The starting design was an 86-residue helical minibinder that lay against the flagellar basal-body rod protein FlgC, mainly through its fourth and fifth helices. All structures and binding outcomes described here were computed, and none was measured.

Target sequence: MSLLSIFEIAGSALSAQSQRMNVSASNMANADSVAGPDGQPYRARQVVFQVNPPAGQAFGQEIGGVRVAGVVEDQSPFKKIYDPKHPMADAQGYVNMPNVDPVAETVNMIAASRSYQANVEVLNTAKQLMLKTLTIGQS

Starting design: SDEEVVKEYYRAFKRRYKAESLSELTVEEIEALNINQLIALLQYTVKMLRANMSDPELHARLLRVRRNILRILREKAEEVERRANQ

Predicted starting complex, target first:
Amino acid sequence: MSLLSIFEIAGSALSAQSQRMNVSASNMANADSVAGPDGQPYRARQVVFQVNPPAGQAFGQEIGGVRVAGVVEDQSPFKKIYDPKHPMADAQGYVNMPNVDPVAETVNMIAASRSYQANVEVLNTAKQLMLKTLTIGQS
Amino acid sequence: SDEEVVKEYYRAFKRRYKAESLSELTVEEIEALNINQLIALLQYTVKMLRANMSDPELHARLLRVRRNILRILREKAEEVERRANQ
């Protein structure tokens, strides 16, 4: 396994976790958006990940980088809350709320942050090893 | 675990801040928080937004707090990425 392969794998993982964080942030920003442009509540979005094929033999066949394959809407039902005073309440006093689960989004954000920090440490270690190799060659 | 730490920060914010005092948090106060604290504060702020939809002035102030939390979270994540790329 080469240092360049480590940079590619860690770099793609940083990009993927940044996008995971951004999607969760968007969901949290819209957790109370009960009326969108179509008159429906905001629907939570989910990130779909894909493992990149290995670029040669760096980690074997199963290991490559990770990238976001897409962002899809979560088709689960809207959440109903009882709030008869709410301007958007139906005849029974219920409001359709976005299908955003703030606890689940919090877990996603913690996981993304943890993976992000781990990949930063991998990149820092690889940079230090590369710099030491260049310094040894000059001495 | 990080989840347990975030739960403890959430409980601490819930004890310390009610909707009005939460809505008065400054950018400087939010910037002083670490990433796990910011995630917990975001969760609490979203709960308080949902609970106060009937008070437009308070709701608008809480929206600004959420926006600041999200921006600062992004900035802290980007700083970590910049250090890795140096």

Binder helix 4 covered a largely nonpolar patch formed by the target's Met28, Pro102, Thr106, Met109 and Ile110. Helix 5 ran from the target's Asp32 loop to its Tyr116 and Lys127, while helix 1 reached target Ile110 and Arg114. Each trial made swaps in the parent, the best binder up to that point.

The first trial, Met53Asn, changed a binder loop residue that rested on target His86 and Met97. It was predicted to impair binding severely. No reliable pose emerged, perhaps because a short, polar amide could not replace methionine's nonpolar contact.

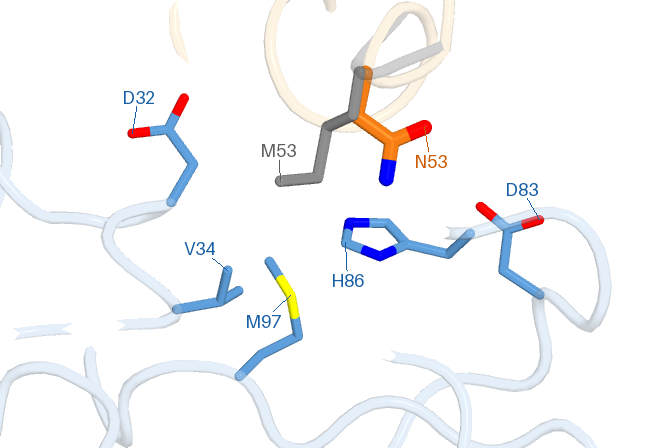
Met53Asn laid onto the parent's pose near target His86 and Met97, with the old side chain gray, the new one orange and target residues blue. Dashes in these pictures mark polar contacts in a single prediction; a bond that most other predictions lack is treated as absent in the text.

Trial 2 paired Met53Leu, at the same site, with Ile39Leu, where isoleucine touched target Thr106, Met109 and Ile110. The pair scored far above the start and became the parent. Leu53 kept both partners, Leu39 lost Thr106, and binder Asn85 lost a backbone hydrogen bond to target Lys127. These contacts did not explain the gain.

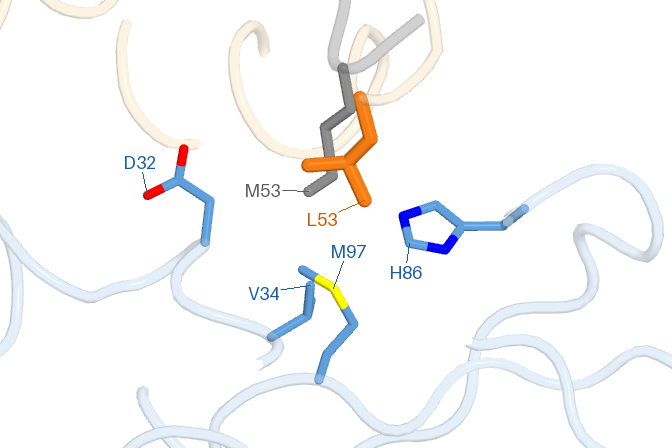
Met53Leu beside target Asp32, His86 and Met97.

Trial 3 combined Leu42Pro, Arg66Trp and Glu81Val. Leu42 lay on target Met28 and Met109, and Glu81 on target Tyr116. Arg66 hydrogen-bonded to the backbone of target Met28 and Ala29 and formed a salt bridge with Asp32. The calculation strongly disfavored the variant and could not place it with confidence. Proline may have disrupted helix 4, and tryptophan lacks arginine's charge.

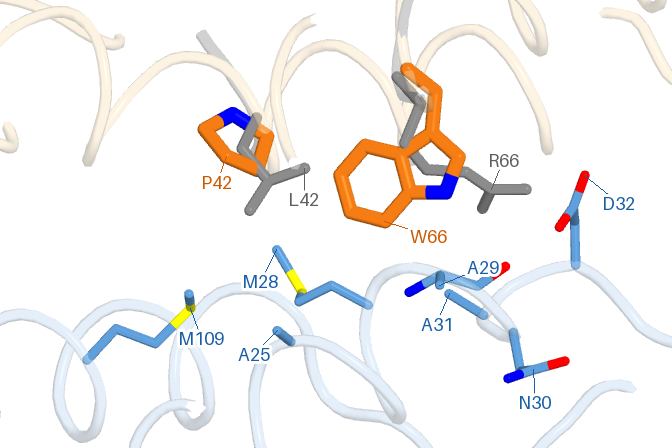
Arg66Trp and Leu42Pro laid onto the parent's pose near target Met28, Asp32 and Met109.

Next came Asp2Leu, Gln43Met and Arg50Phe. Asp2 formed a salt bridge with target Arg114, Gln43 hydrogen-bonded to target Thr106, and Arg50 to the target backbone at Ala31, Pro98 and Val100. The variant was predicted to bind far worse, and its pose was uncertain. Removing so much polar bonding at once was a plausible cause.

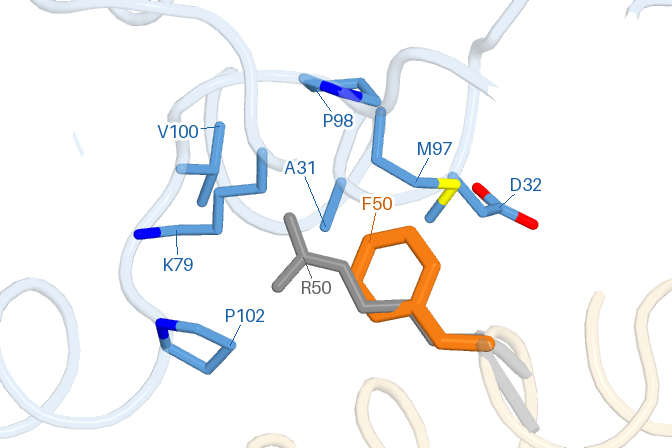
Arg50Phe laid onto the parent's pose near target Ala31, Pro98 and Val100.

Trial 5 made Leu39Ile and Gln43Leu. Leu39 touched target Met109 and Ile110, while Gln43 leaned on target Pro102 and Val103 besides bonding to Thr106. This variant scored below the parent. Ile39 regained Thr106 and Leu43 added target Met28, but the hydrogen bond was gone and binder Arg50 no longer rested on target Ala31. The extra nonpolar contact apparently did not repay those losses.

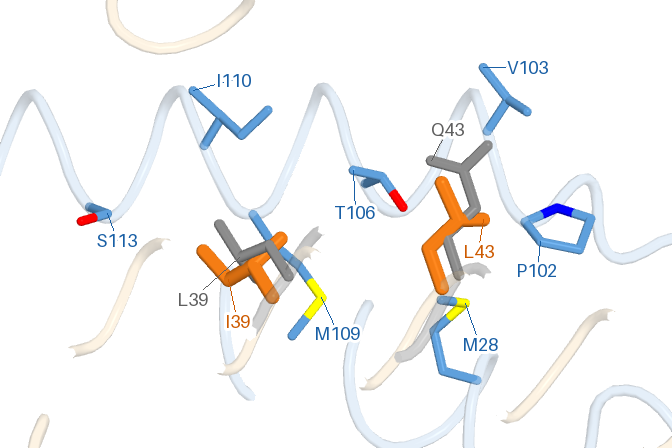
Gln43Leu and Leu39Ile against target Met28, Thr106 and Met109.

In trial 6, Asp2Asn and Arg66Gln put neutral amides in place of the charged partners of target Arg114 and Asp32. Together they were predicted to be highly deleterious. No dependable complex was found, suggesting that one or both salt bridges helped to seat this parent.

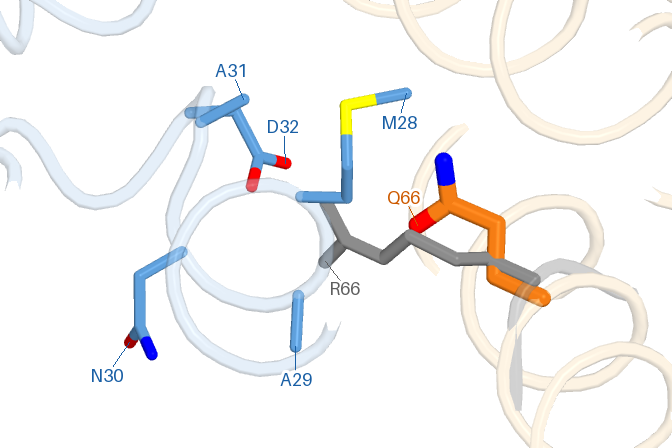
Arg66Gln laid onto the parent's pose near target Met28, Ala29 and Asp32.

Trial 7, Arg50Asn with Arg66Leu, replaced both arginines that bonded to the target's backbone. It scored far below the parent, with no convincing pose. Asparagine was probably too short to reach the same carbonyls, and a leucine side chain cannot donate hydrogen bonds.

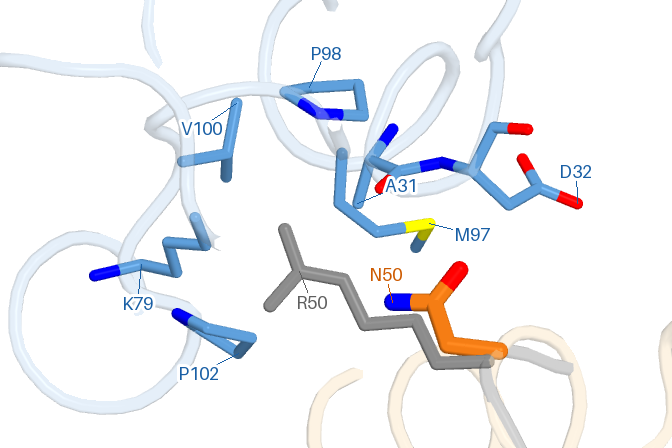
Arg50Asn laid onto the parent's pose near target Ala31, Pro98 and Val100.

Asp2Gln and Gln43Tyr, in trial 8, altered the partners of target Arg114 and Thr106. They were predicted to impair binding greatly and left the placement unresolved. The lost charge or the bulky ring could have been responsible.

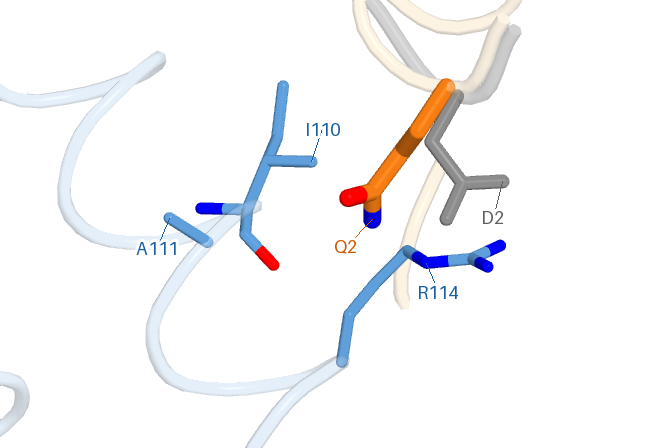
Asp2Gln laid onto the parent's pose near target Ile110 and Arg114.

Trial 9 introduced Glu3Val, Val6Asn and Val80Ile. Glu3 touched target Val107, Val6 target Ile110, and Val80 target Tyr116 and Val120. The set was strongly disfavored by the calculation, which gave no trustworthy pose. A polar asparagine facing Ile110 was one possible cause, though it was not tested alone.

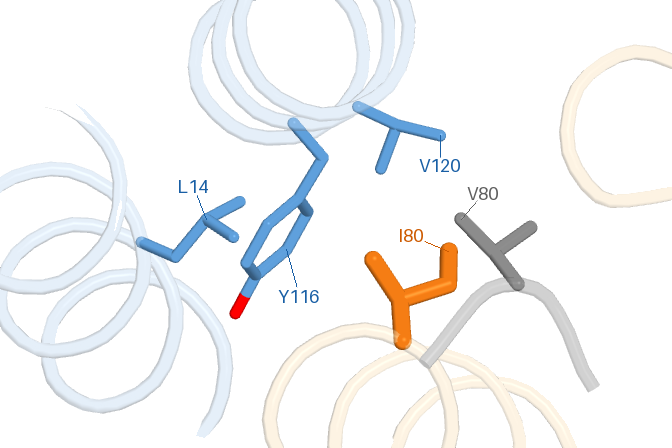
Val80Ile near target Leu14, Tyr116 and Val120.

Trial 10 joined Arg66Gln, at the target's Asp32 loop, to Leu73Ala, where leucine only grazed target Met109. The design was predicted to bind much worse and could not be positioned reliably. Beyond losing the salt bridge, it may have lost support within its own fold as the leucine shrank.

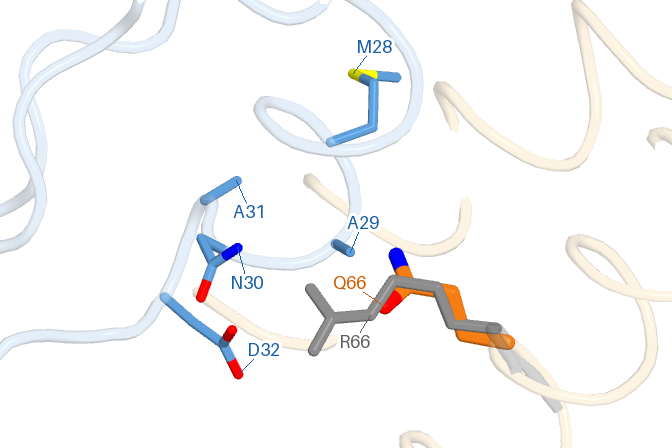
Arg66Gln laid onto the parent's pose beside target Met28 through Asp32.

Trial 11 made Arg66Ser, Leu70Ile and Arg74Lys along helix 5. Arg66 held the same target loop, Leu70 covered target Ala25 and Ala29, and Arg74 brushed target Asn22. The variant scored far below the parent and had no well-defined pose. Serine probably could not span arginine's contacts, and isoleucine may have fitted the helix less well.

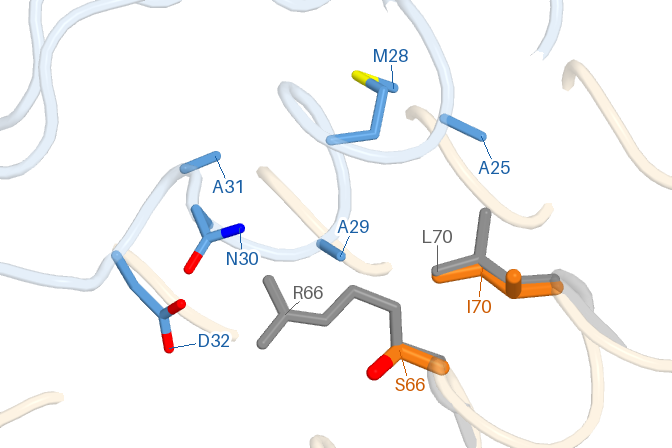
Leu70Ile and Arg66Ser laid onto the parent's pose near target Ala25, Ala29 and Asp32.

Trial 12 was the single swap Leu63Lys, at a position in marginal contact with target Asp32. It was predicted to improve binding and was carried forward. Lysine also made only glancing contact, so no new bond explained the gain. A positive charge near the acidic Asp32 may have helped at a distance.

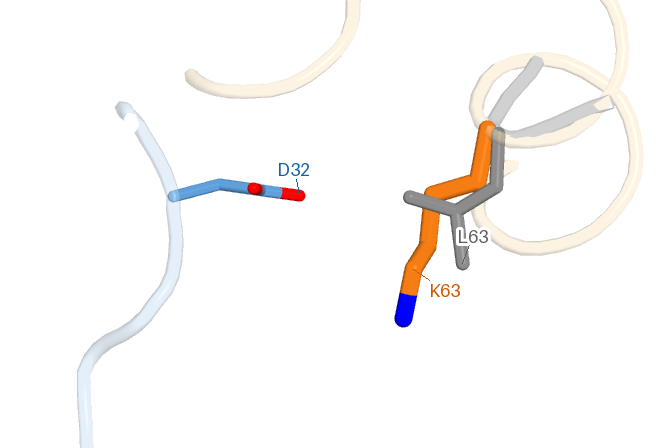
Leu63Lys beside target Asp32.

In trial 13, Leu53Met restored methionine where leucine lay on target His86 and Met97. The swap was predicted to be about neutral, and the parent kept leucine. Methionine touched the same residues, so either nonpolar chain seemed adequate. This hinted that position 39 had mattered in trial 2, although the parent had since changed.

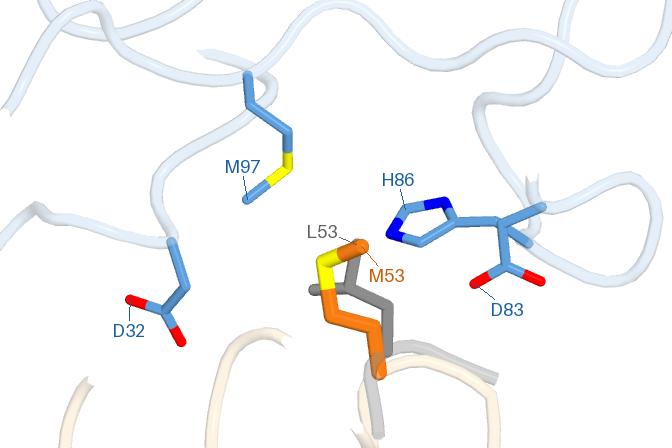
Leu53Met near target Asp83, His86 and Met97.

Trial 14 combined Leu39Ile, Ala77Met and Ala84Ser. Leu39 sat on target Met109 and Ile110, Ala77 scarcely reached target Tyr116, and Ala84 touched target Val120 while its backbone bonded to Lys127. The calculation favored the variant, which became the parent. Ile39 added target Thr106, and Met77 spread over target Met21, Ser113 and Tyr116. Ser84 kept only the backbone bond, and binder Glu3 and Gln43 lost some packing. Methionine filling unused space was a plausible explanation, but no variant isolated it.

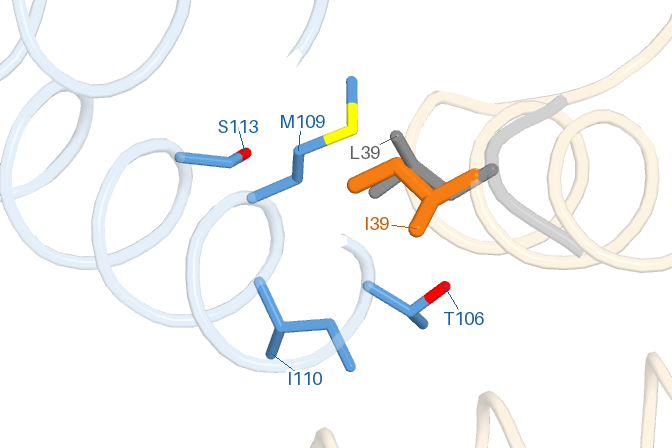
Leu39Ile against target Thr106, Met109 and Ile110.

Trial 15 made Gln43Ala, Ser54Asn and Arg66Gln. Gln43 bonded to target Thr106, Ser54 skimmed target Asp83, and Arg66 engaged target Met28, Ala29 and Asp32. The result was predicted to bind worse. Ala43 and Asn54 made only faint contact, while Gln66 kept the bond to Met28 and still touched Ala29. Binder Lys63 took over the Asp32 salt bridge and the Ala29 backbone bond, which may explain why a pose survived here, unlike in earlier Arg66Gln variants.

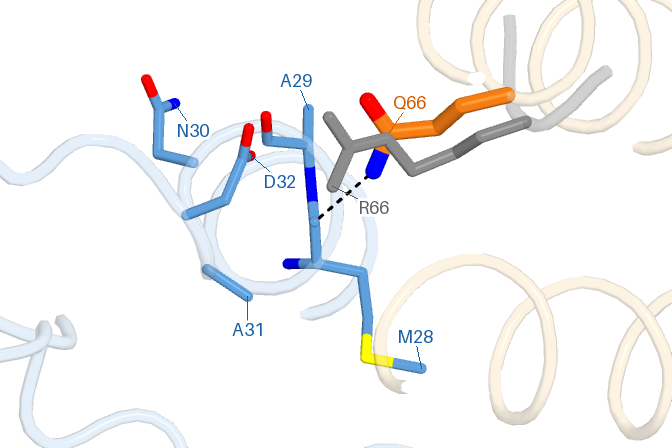
Arg66Gln beside target Met28, Ala29 and Asp32.

Trial 16 brought Asp2Leu, Val46Phe and His59Asn. Asp2 paired with target Arg114, Val46 lay on target Met28 and Pro102, and His59 hydrogen-bonded to target Asp32. The swaps were predicted to be strongly deleterious. Leu2 rested on target Ile110 and Arg114, Phe46 added target Ala31, and Asn59 had no lasting partner. The binder shifted, forming new polar contacts but losing the bonds from its Gln43 to Thr106 and its Arg50 to Ala31. The large ring may have pushed helix 4 out of position.

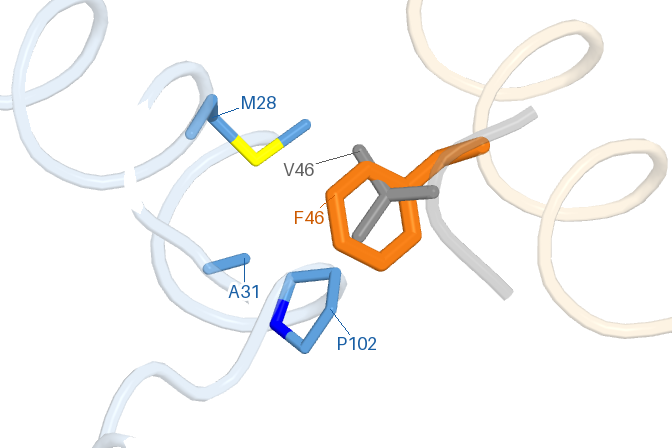
Val46Phe among target Met28, Ala31 and Pro102.

Trial 17 tested Gln43Arg, Leu53Phe and Glu81Asp. Gln43 and Glu81 hydrogen-bonded to target Thr106 and Tyr116, respectively, and Leu53 touched target His86 and Met97. The variant scored about level with the parent and was not kept. Arg43 made little contact, and Asp81 touched Tyr116 without bonding. Phe53 lay on target Asp32 and His86, and binder Ser54 reached target Lys85, so the loop's new contacts may have offset the lost bonds.

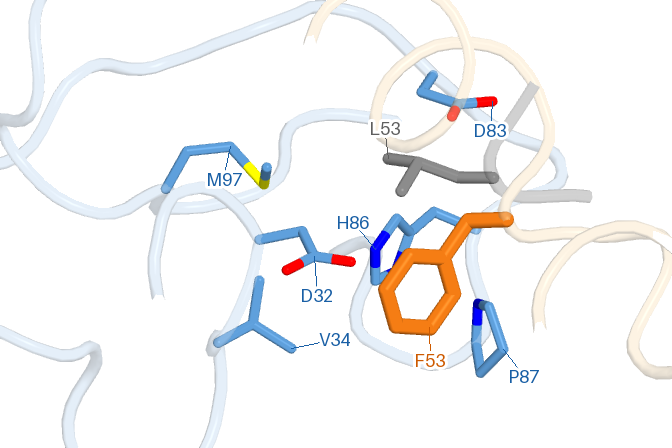
Leu53Phe near target Asp32, His86 and Met97.

The best design was therefore that of trial 14, which was predicted to bind far better than the start and had a confidently modelled interface. It carried Met53Leu, Leu63Lys, Ala77Met and Ala84Ser, with position 39 back at isoleucine.

Final design: SDEEVVKEYYRAFKRRYKAESLSELTVEEIEALNINQLIALLQYTVKMLRANLSDPELHARLKRVRRNILRILREKMEEVERRSNQ

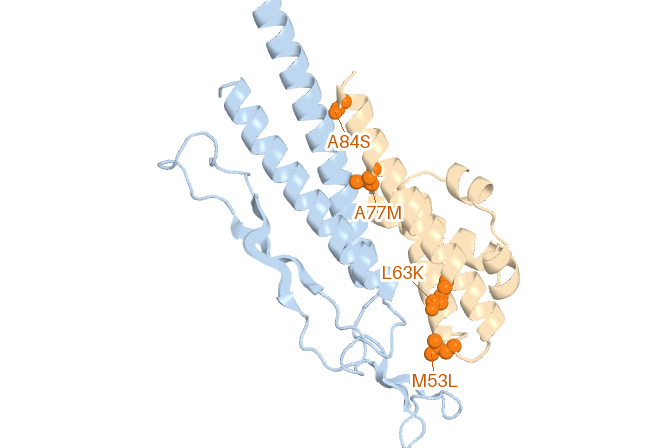
The final complex, with FlgC pale blue, the binder pale orange and side chains that differ from the start as orange spheres.

Against FlgC, the predictions favored a nonpolar center edged with polar anchors. Aliphatic side chains at binder positions 6, 39, 42, 46 and 70 covered the target helices around Ala25, Met28, Met109 and Ile110, and leucine or methionine at 53 suited target His86 and Met97. The best design also had a long methionine at 77 beside target Tyr116, though it arrived with other swaps.

Around that center, the calculations favored keeping binder Arg50 and Arg66 for the target's backbone, positive charge at 63 and 66 near target Asp32, and an acid at 2 opposite target Arg114. Binder Gln43 suited target Thr106, although one variant lost that bond at no net cost. They disfavored asparagine at 53, along with combinations that removed the charged anchors, put proline in helix 4, made position 6 polar or placed a large ring at 46. Since most swaps came in groups, those warnings applied more firmly to the combinations than to any one member.